Substitutions in a minibinder against LptE

The target is the LPS-assembly lipoprotein LptE from Pseudomonadota.

Target sequence: MRRAFLKSVAALAGASVLAGCGFKLRGSAQLRFDSAYVDAPDTSLTRELRQTLTSHGKLAEKPELATLRILLEGERRAKAILSLTSAGKVREYRLELRVTLSVLDQAGKSVLNPGEVFVQRDMTYDDQQALAKELEETGLYRAMELDALRQILRRLDTIKLKKPADAAP

Starting binder sequence: SDFLDEIARIIAEEEPGYSKELVALIVYFMVLVREKHPEYVPEMEALRSVDEIFDFMENVFDEYDDPDLEDLREMIEYELAQQ

The two are predicted to dock like this:
């Protein structure tokens, strides 16, 4: 039924497969390496990165099988009061998502030096709309994760190291 | 402001099996549209079913070439596939 919404997407594909353009962020990344192992805890962000690498045929299941080792460390979320009402209630929150990205080659040499990926969004608050605001916050964090993934992929695309295999460069 | 609670309530009643993640993305879509395209607010306030909610979202997604809306469409489609 609600997947009928997605039937419209399939019908609009015409001769082209929407899967190729259906996740624009993942489709625009070139990822100029043969394979990567994602060395990170399993979070929604790191799961999305693994899925993106899989869709490009570049996720390695084990670090010894990978051209690159991608490290995502210190992933954290923070929610801070940004402003108060005159009655001393929260008017705005600031939501933050942080993770440190680095990349090593098979020899353990740095290919991409550690750098912070940081995403921030502000959210108005009203305790008389708690359900909607809880859902809005959850959706905001999900959108922030996509933004973080986009930043990660852009930094991975700066890597031009090619490890020879039987495949072309 | 109260229509966001109404949308969440409609979804909870008609599709109790939807994940929190999917519902949150739909609510966030409504917030984003209210902020970027306030001319849609009367139409959003008139939504009364999940079918109408999805028809509305499809219309907005088809009308605009907005990167944030395109990303959100993909996230919603992905979450729907997980249901």
């Amino acid at each position: 039924m609600r997947r009928a919404f997605l039937k419209s997407v399939a019908a609009l594909a015409g001769a082209s497969v929407l899967a190729g353009c259906g996740f624009k962020l993942r489709g625009s990344a070139q990822l100029r390496f043969d394979s990567a192992y994602v060395d990170a805890p399993d979070t929604s962000l790191t799961r999305e990165l693994r899925q993106t690498l899989t869709s490009h045929g570049k996720l390695a299941e084990k670090p010894e099988l990978a051209t690159l080792r991608i490290l995502l460390e210190g992933e954290r979320r923070a929610k801070a009061i940004l402003s108060l009402t005159s009655a001393g209630k929260v008017r705005e929150y600031r939501l933050e998502l942080r993770v440190t990205l680095s990349v090593l080659d098979q020899a353990g040499k740095s290919v991409l030096n550690p750098g912070e990926v940081f995403v921030q969004r502000d959210m108005t608050y009203d305790d008389q709309q708690a359900l909607a605001k809880e859902l809005e916050e959850t959706g905001l964090y999900r959108a922030m994760e996509l933004d973080a993934l986009r930043q990660i992929l852009r930094r991975l695309d700066t890597i031009k190291l090619k490890k020879p295999a039987d495949a072309a460069p | 402001s109260d229509f966001l609670d109404e949308i969440a309530r409609i979804i909870a009643e008609e599709e109790p099996g939807y994940s929190k993640e999917l519902v949150a993305l739909i609510v966030y879509f409504m917030v984003l549209v209210r902020e970027k395209h306030p001319e849609y607010v009367p139409e959003m306030e008139a939504l009364r079913s999940v079918d109408e909610i999805f028809d509305f979202m499809e219309n907005v997604f088809d009308e605009y070439d907005d990167p944030d809306l395109e990303d959100l469409r993909e996230m919603i489609e992905y979450e729907l596939a997980q249901q």

All structures and binding effects described here are computed predictions, and none has been measured.

Phe61Asn, in helix 4 of the binder, is predicted to be neutral for binding. Neither side chain keeps a steady contact with the target, which may explain the tolerance, although the binder settles in a shifted position. The starting design remains the baseline, the best design so far and the parent of the next variant.

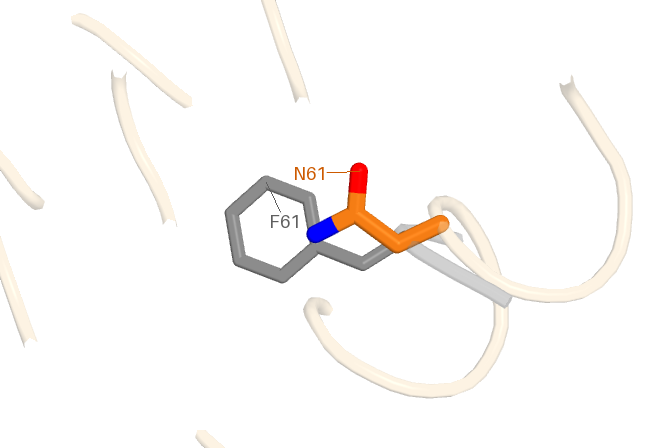
Phe61Asn, with the old binder laid onto the new pose and no target residue near enough to draw; close-ups show old side chains in gray, new ones in orange and target residues in blue. These views use one predicted model apiece and draw its polar contacts as dashes; only those that persist from model to model count as bonds in the text.

For Ser1Tyr with Tyr28His, the computed verdict is detrimental. In the baseline, binder Ser1 makes a backbone hydrogen bond to target Gln129, and Tyr28 in helix 2 lies against target Gly139, Leu140 and Ala143. The variant cannot be placed reliably, so its contacts are unknown. A smaller, more polar histidine may cover that nonpolar patch poorly, but the two substitutions cannot be separated. Both are dropped.

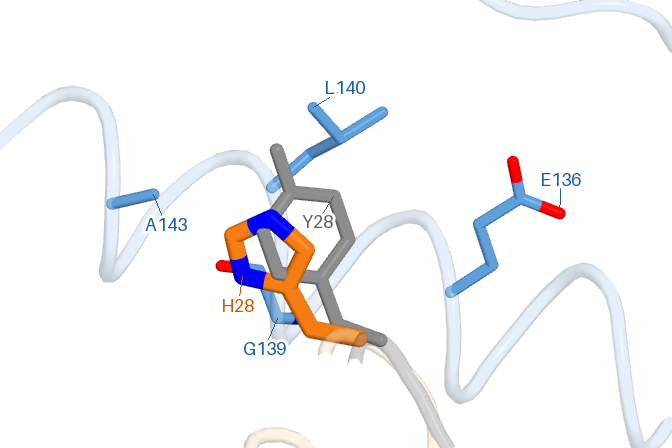
Tyr28His, laid onto the earlier design's pose, with target Glu136, Gly139, Leu140 and Ala143.

The Met75Leu variant shows enhanced predicted binding. In binder helix 5, methionine rests on target Arg142, Ala143 and Leu146, while leucine contacts target Phe23, Arg142 and Leu146. Leucine is also hydrophobic but is branched and less flexible, so it may fit this site with less loss of freedom. The variant becomes the baseline.

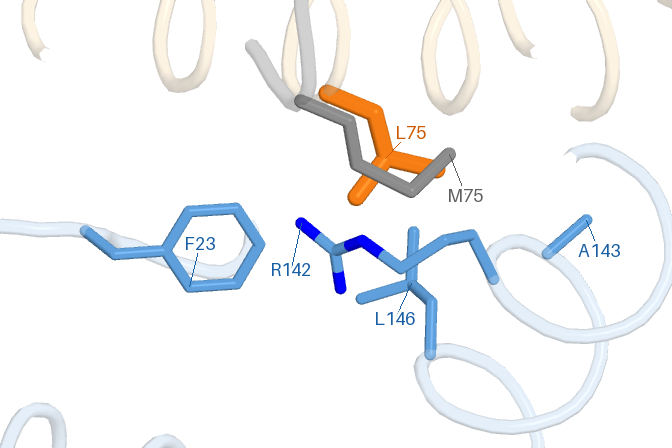
Met75Leu with target Phe23, Arg142, Ala143 and Leu146.

With Ala24Gly, predicted binding comes out far stronger than for the baseline. The alanine, in binder helix 2, presses against target Leu135 and Thr138, whereas glycine only grazes target Leu135, Glu136 and Gly139. Meanwhile, binder Leu25 gains contact with target Gly139, and binder Glu58 with target Leu6. Glycine usually costs helix stability, but removing the methyl group plausibly lets the binder and target helices nest more closely. Ala24Gly joins Met75Leu in the baseline.

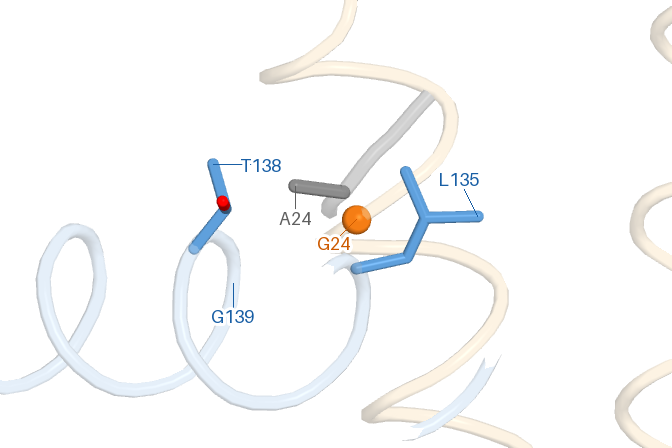
Ala24Gly with target Leu135, Thr138 and Gly139.

Carrying Glu21Gln and Leu80Val, the modelled complex appears about as stable as the baseline. In binder helix 2, Glu21 brushes target Thr138, and glutamine adds only a faint contact with target Arg142. In helix 5, Val80 sits more firmly against target Ala10 than leucine does. These changes seem too minor to matter, and neither is kept.

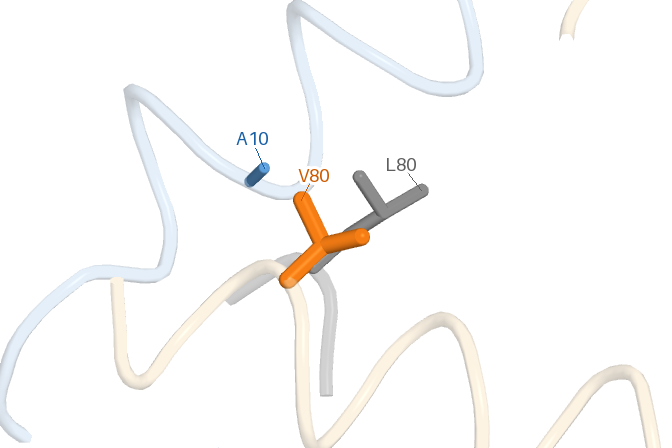
Leu80Val with target Ala10.

Glu15Tyr is expected to be neutral for binding. This binder loop position has no lasting target contact with either side chain, so the ring apparently finds nothing to cover. Binder Asp51 gains a contact with target Lys7 without evident benefit, and the baseline stands.

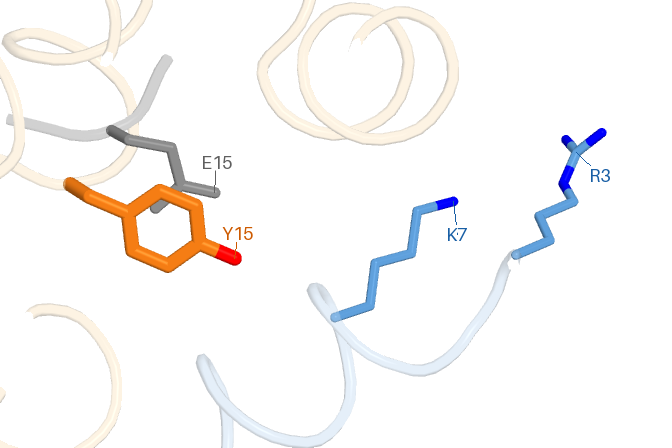
Glu15Tyr with target Arg3 and Lys7.

For Val31Lys, the predicted verdict is strongly detrimental. Val31, in binder helix 2, leans on target Glu136. Lysine keeps that contact and adds a salt bridge to the same glutamate, while binder Tyr78 gains packing against target Gln51. These contacts do not explain the loss. One possibility is that fitting a long, charged side chain here, and stripping water from it, costs more than the salt bridge returns. The lysine is discarded.

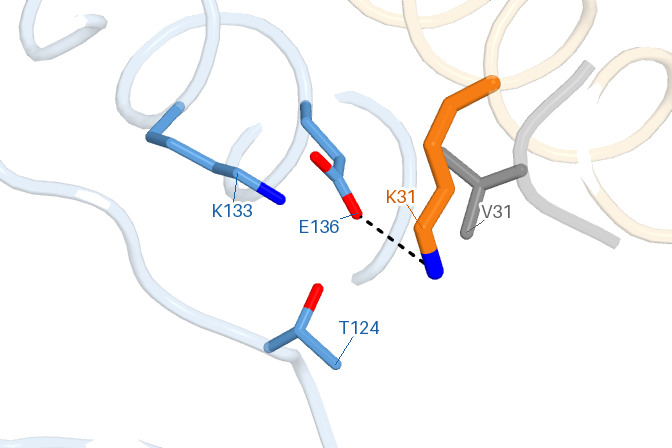
Val31Lys with target Thr124, Lys133 and Glu136.

The variant pairing Leu4Phe with Glu21Gln shows greatly diminished predicted binding. In binder helix 1, Leu4 skims target Ala132, and phenylalanine skims target Gln129 as well. Binder Gln21 again lightly touches target Thr138 and Arg142. Elsewhere, binder Tyr28 loses target Gly139 and binder Glu58 loses target Leu6, although binder Arg34 also escapes the like charge of target Lys133. Suspicion falls on the phenylalanine, since Glu21Gln has already appeared in a neutral variant, but this pair cannot settle the matter. Neither is kept.

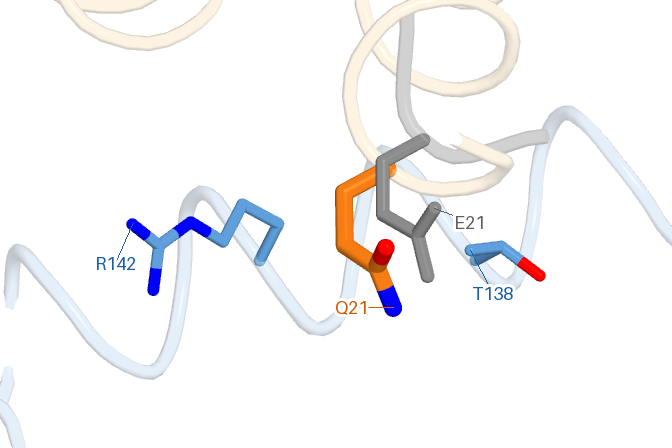
Glu21Gln with target Thr138 and Arg142.

With Leu4Phe alone, computed binding comes out weaker than for the baseline. The ring again makes only glancing contact with target Gln129 and Ala132. Binder Lys20 loses its salt bridge to target Glu134, and binder Val27 and Tyr28 lose target Leu135 and Gly139, respectively. In exchange, binder Glu21 meets target Thr138, binder Tyr28 meets target Glu136, and binder Tyr78 hydrogen-bonds to target Glu48. The bulkier side chain may disturb how helix 2 is seated. Phenylalanine is thus unfavorable by itself, though less so than the pair, and Leu4 stays.

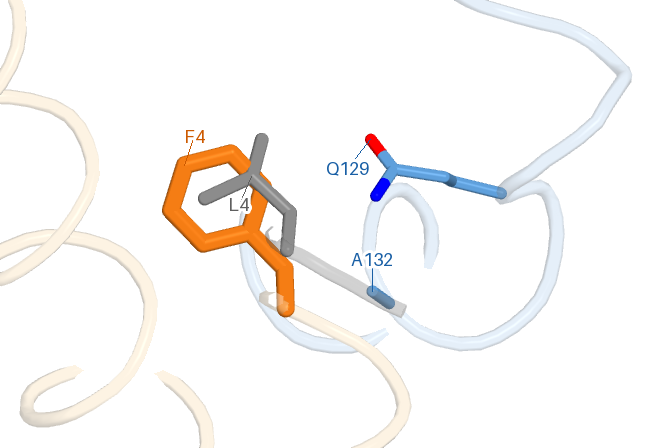
Leu4Phe with target Gln129 and Ala132.

Carrying Asp71Lys, the modelled complex appears roughly as stable as the baseline. Asp71, in binder helix 5, touches target Leu146 and forms a salt bridge with target Arg150. Lysine gives up both and puts a positive charge near that arginine. New contacts may compensate, as binder Glu21 reaches target Thr138 and binder Tyr78 hydrogen-bonds to target Arg26. The three contacts lost with Leu4Phe also disappear here, so their loss alone is a poor guide to the outcome. The baseline is unchanged.

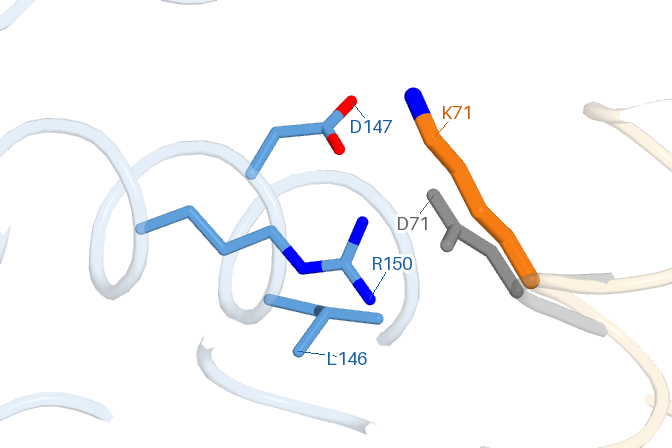
Asp71Lys with target Leu146, Asp147 and Arg150.

Asp2His together with Val31Ala is predicted to be favorable for binding. In the binder's opening loop, Asp2 contacts target Gln129, and histidine extends this to target Gln128. Binder Ala31 keeps valine's contact with target Glu136, which binder Tyr28 now reaches too. The gain could come from the histidine's broader contact, from extra room at position 31, or from both. The two substitutions enter the baseline together.

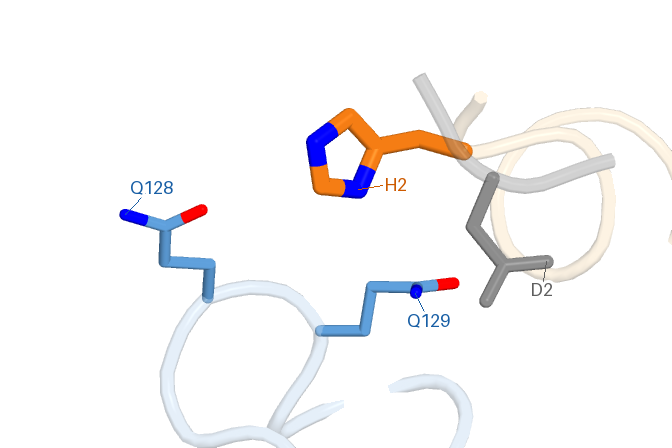
Asp2His with target Gln128 and Gln129.

For Glu21Gln with Gln82Met, the computed verdict is inconsequential. Binder Gln21 once more adds a slight touch of target Arg142 to that of target Thr138, and position 82, at the end of helix 5, has no stable target contact before or after. Both positions seem peripheral, and neither substitution is carried forward.

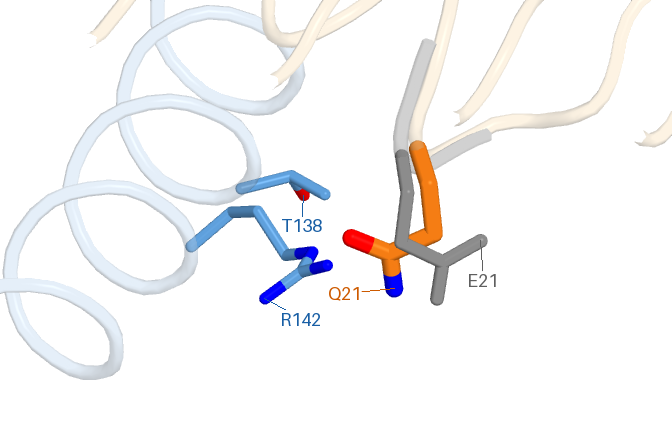
Glu21Gln beside target Thr138 and Arg142.

In the Phe54Leu variant, predicted binding is preserved. Phe54, in binder helix 4, grazes target Arg3 and Leu6, and leucine sits just as loosely by target Leu6, Lys7 and Ala10. Binder Asp55 gains a salt bridge with target Lys7, and binder Met57 and Phe61 come to rest on target Leu6. Extra contacts with this N-terminal stretch of the target apparently add little, and Phe54 stays.

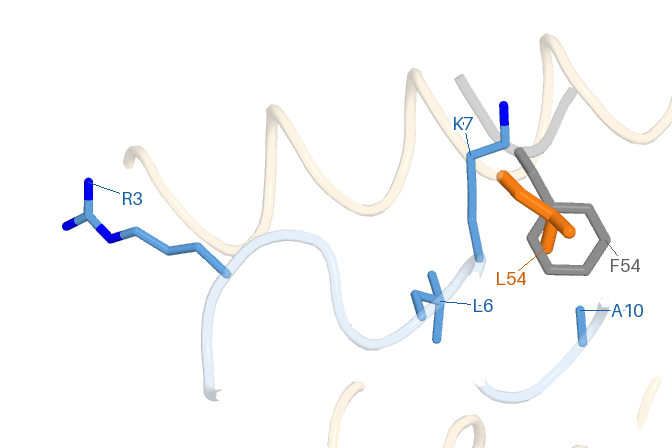
Phe54Leu with target Arg3, Leu6, Lys7 and Ala10.

With Tyr28Trp and Glu74Asp, predicted binding comes out about equal to the baseline. Binder Tyr28 covers target Glu136, Gly139 and Leu140, while the larger tryptophan covers target Arg121, Glu136, Leu140 and Ala143. In binder helix 5, position 74 trades target Leu25 for packing and a salt bridge with target Lys24. Binder Leu4 and Glu21 gain contacts, but binder Leu25, Val27 and Ala31 lose theirs with target Arg142, Leu135 and Glu136, respectively. Gains and losses may cancel, and the baseline stands.

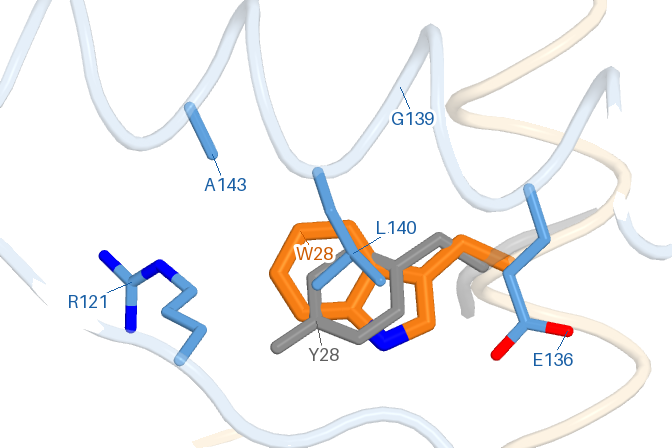
Tyr28Trp with target Arg121, Glu136, Gly139, Leu140 and Ala143.

Carrying Leu4Ile and Gly24Met, the modelled complex appears far less stable than the baseline. Beforehand, binder Leu4 lightly touches target Gln129, Ala132 and Glu136, and binder Gly24 skims target Leu135, Glu136 and Gly139. The variant yields no trustworthy arrangement from which to read new contacts. Since even alanine fares much worse than glycine at position 24, methionine probably wedges the helices apart, though the isoleucine may contribute. Both are dropped.

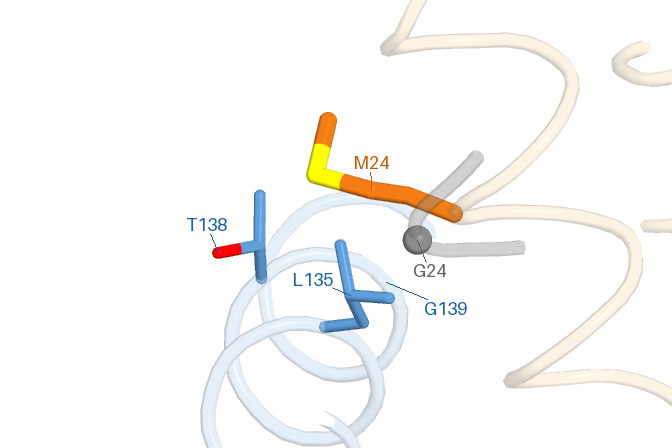
Gly24Met with target Leu135, Thr138 and Gly139.

Val23Ala is predicted to be neutral for binding. Both side chains reach target Leu135 from binder helix 2, which suggests that a methyl group is enough for this contact. The baseline keeps valine.

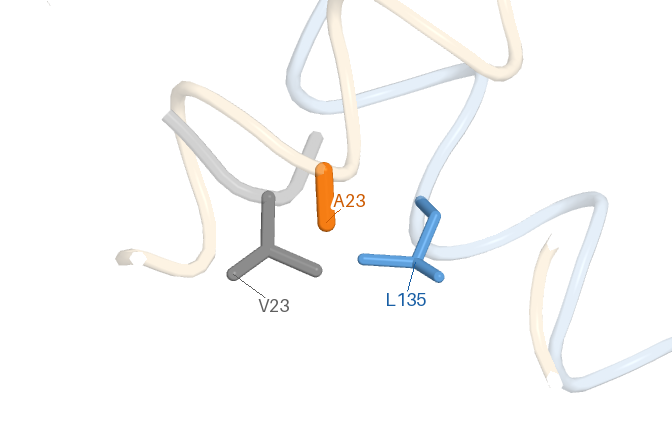
Val23Ala with target Leu135.

The best design overall carries Asp2His, Ala24Gly, Val31Ala and Met75Leu. It is predicted to bind far better than the start, and its interface is modelled with confidence.

Final binder sequence: SHFLDEIARIIAEEEPGYSKELVGLIVYFMALVREKHPEYVPEMEALRSVDEIFDFMENVFDEYDDPDLEDLRELIEYELAQQ

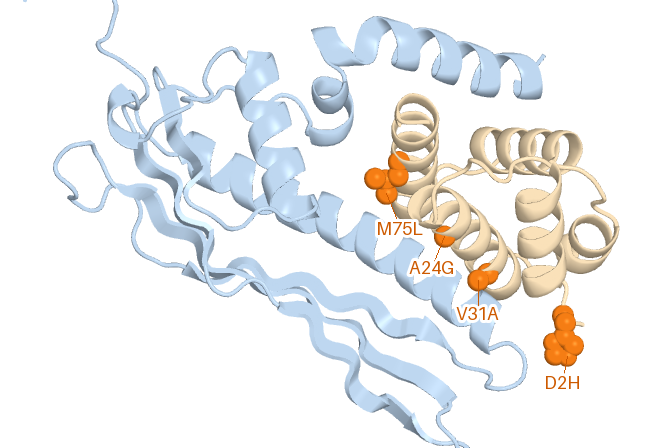
The whole final complex, with the target in pale blue, the binder in pale orange and side chains that differ from the start as orange spheres.

Against LptE, the predictions favor a binder whose helix 2 lies close along the target helix from Ala132 to Ala143. Glycine at binder position 24 is the clearest preference. Around it, nonpolar side chains at 23, 25 and 27 cover target Leu135, Gly139 and their neighbors, and binder Lys20 pairs with target Glu134. Binder position 28 suits a large aromatic ring, judging from paired substitutions. A small side chain suits position 31, where alanine is favored in combination with His2.

In binder helix 5, the predictions favor leucine over methionine at position 75, against target Arg142, Ala143 and Leu146, while the nearby salt bridge from binder Asp71 appears dispensable. They argue against lysine at binder position 31, phenylalanine at 4 and added bulk at 24, and less certainly against histidine at 28. On this surface, a close fit between helices seems to count for more than an added charge pair.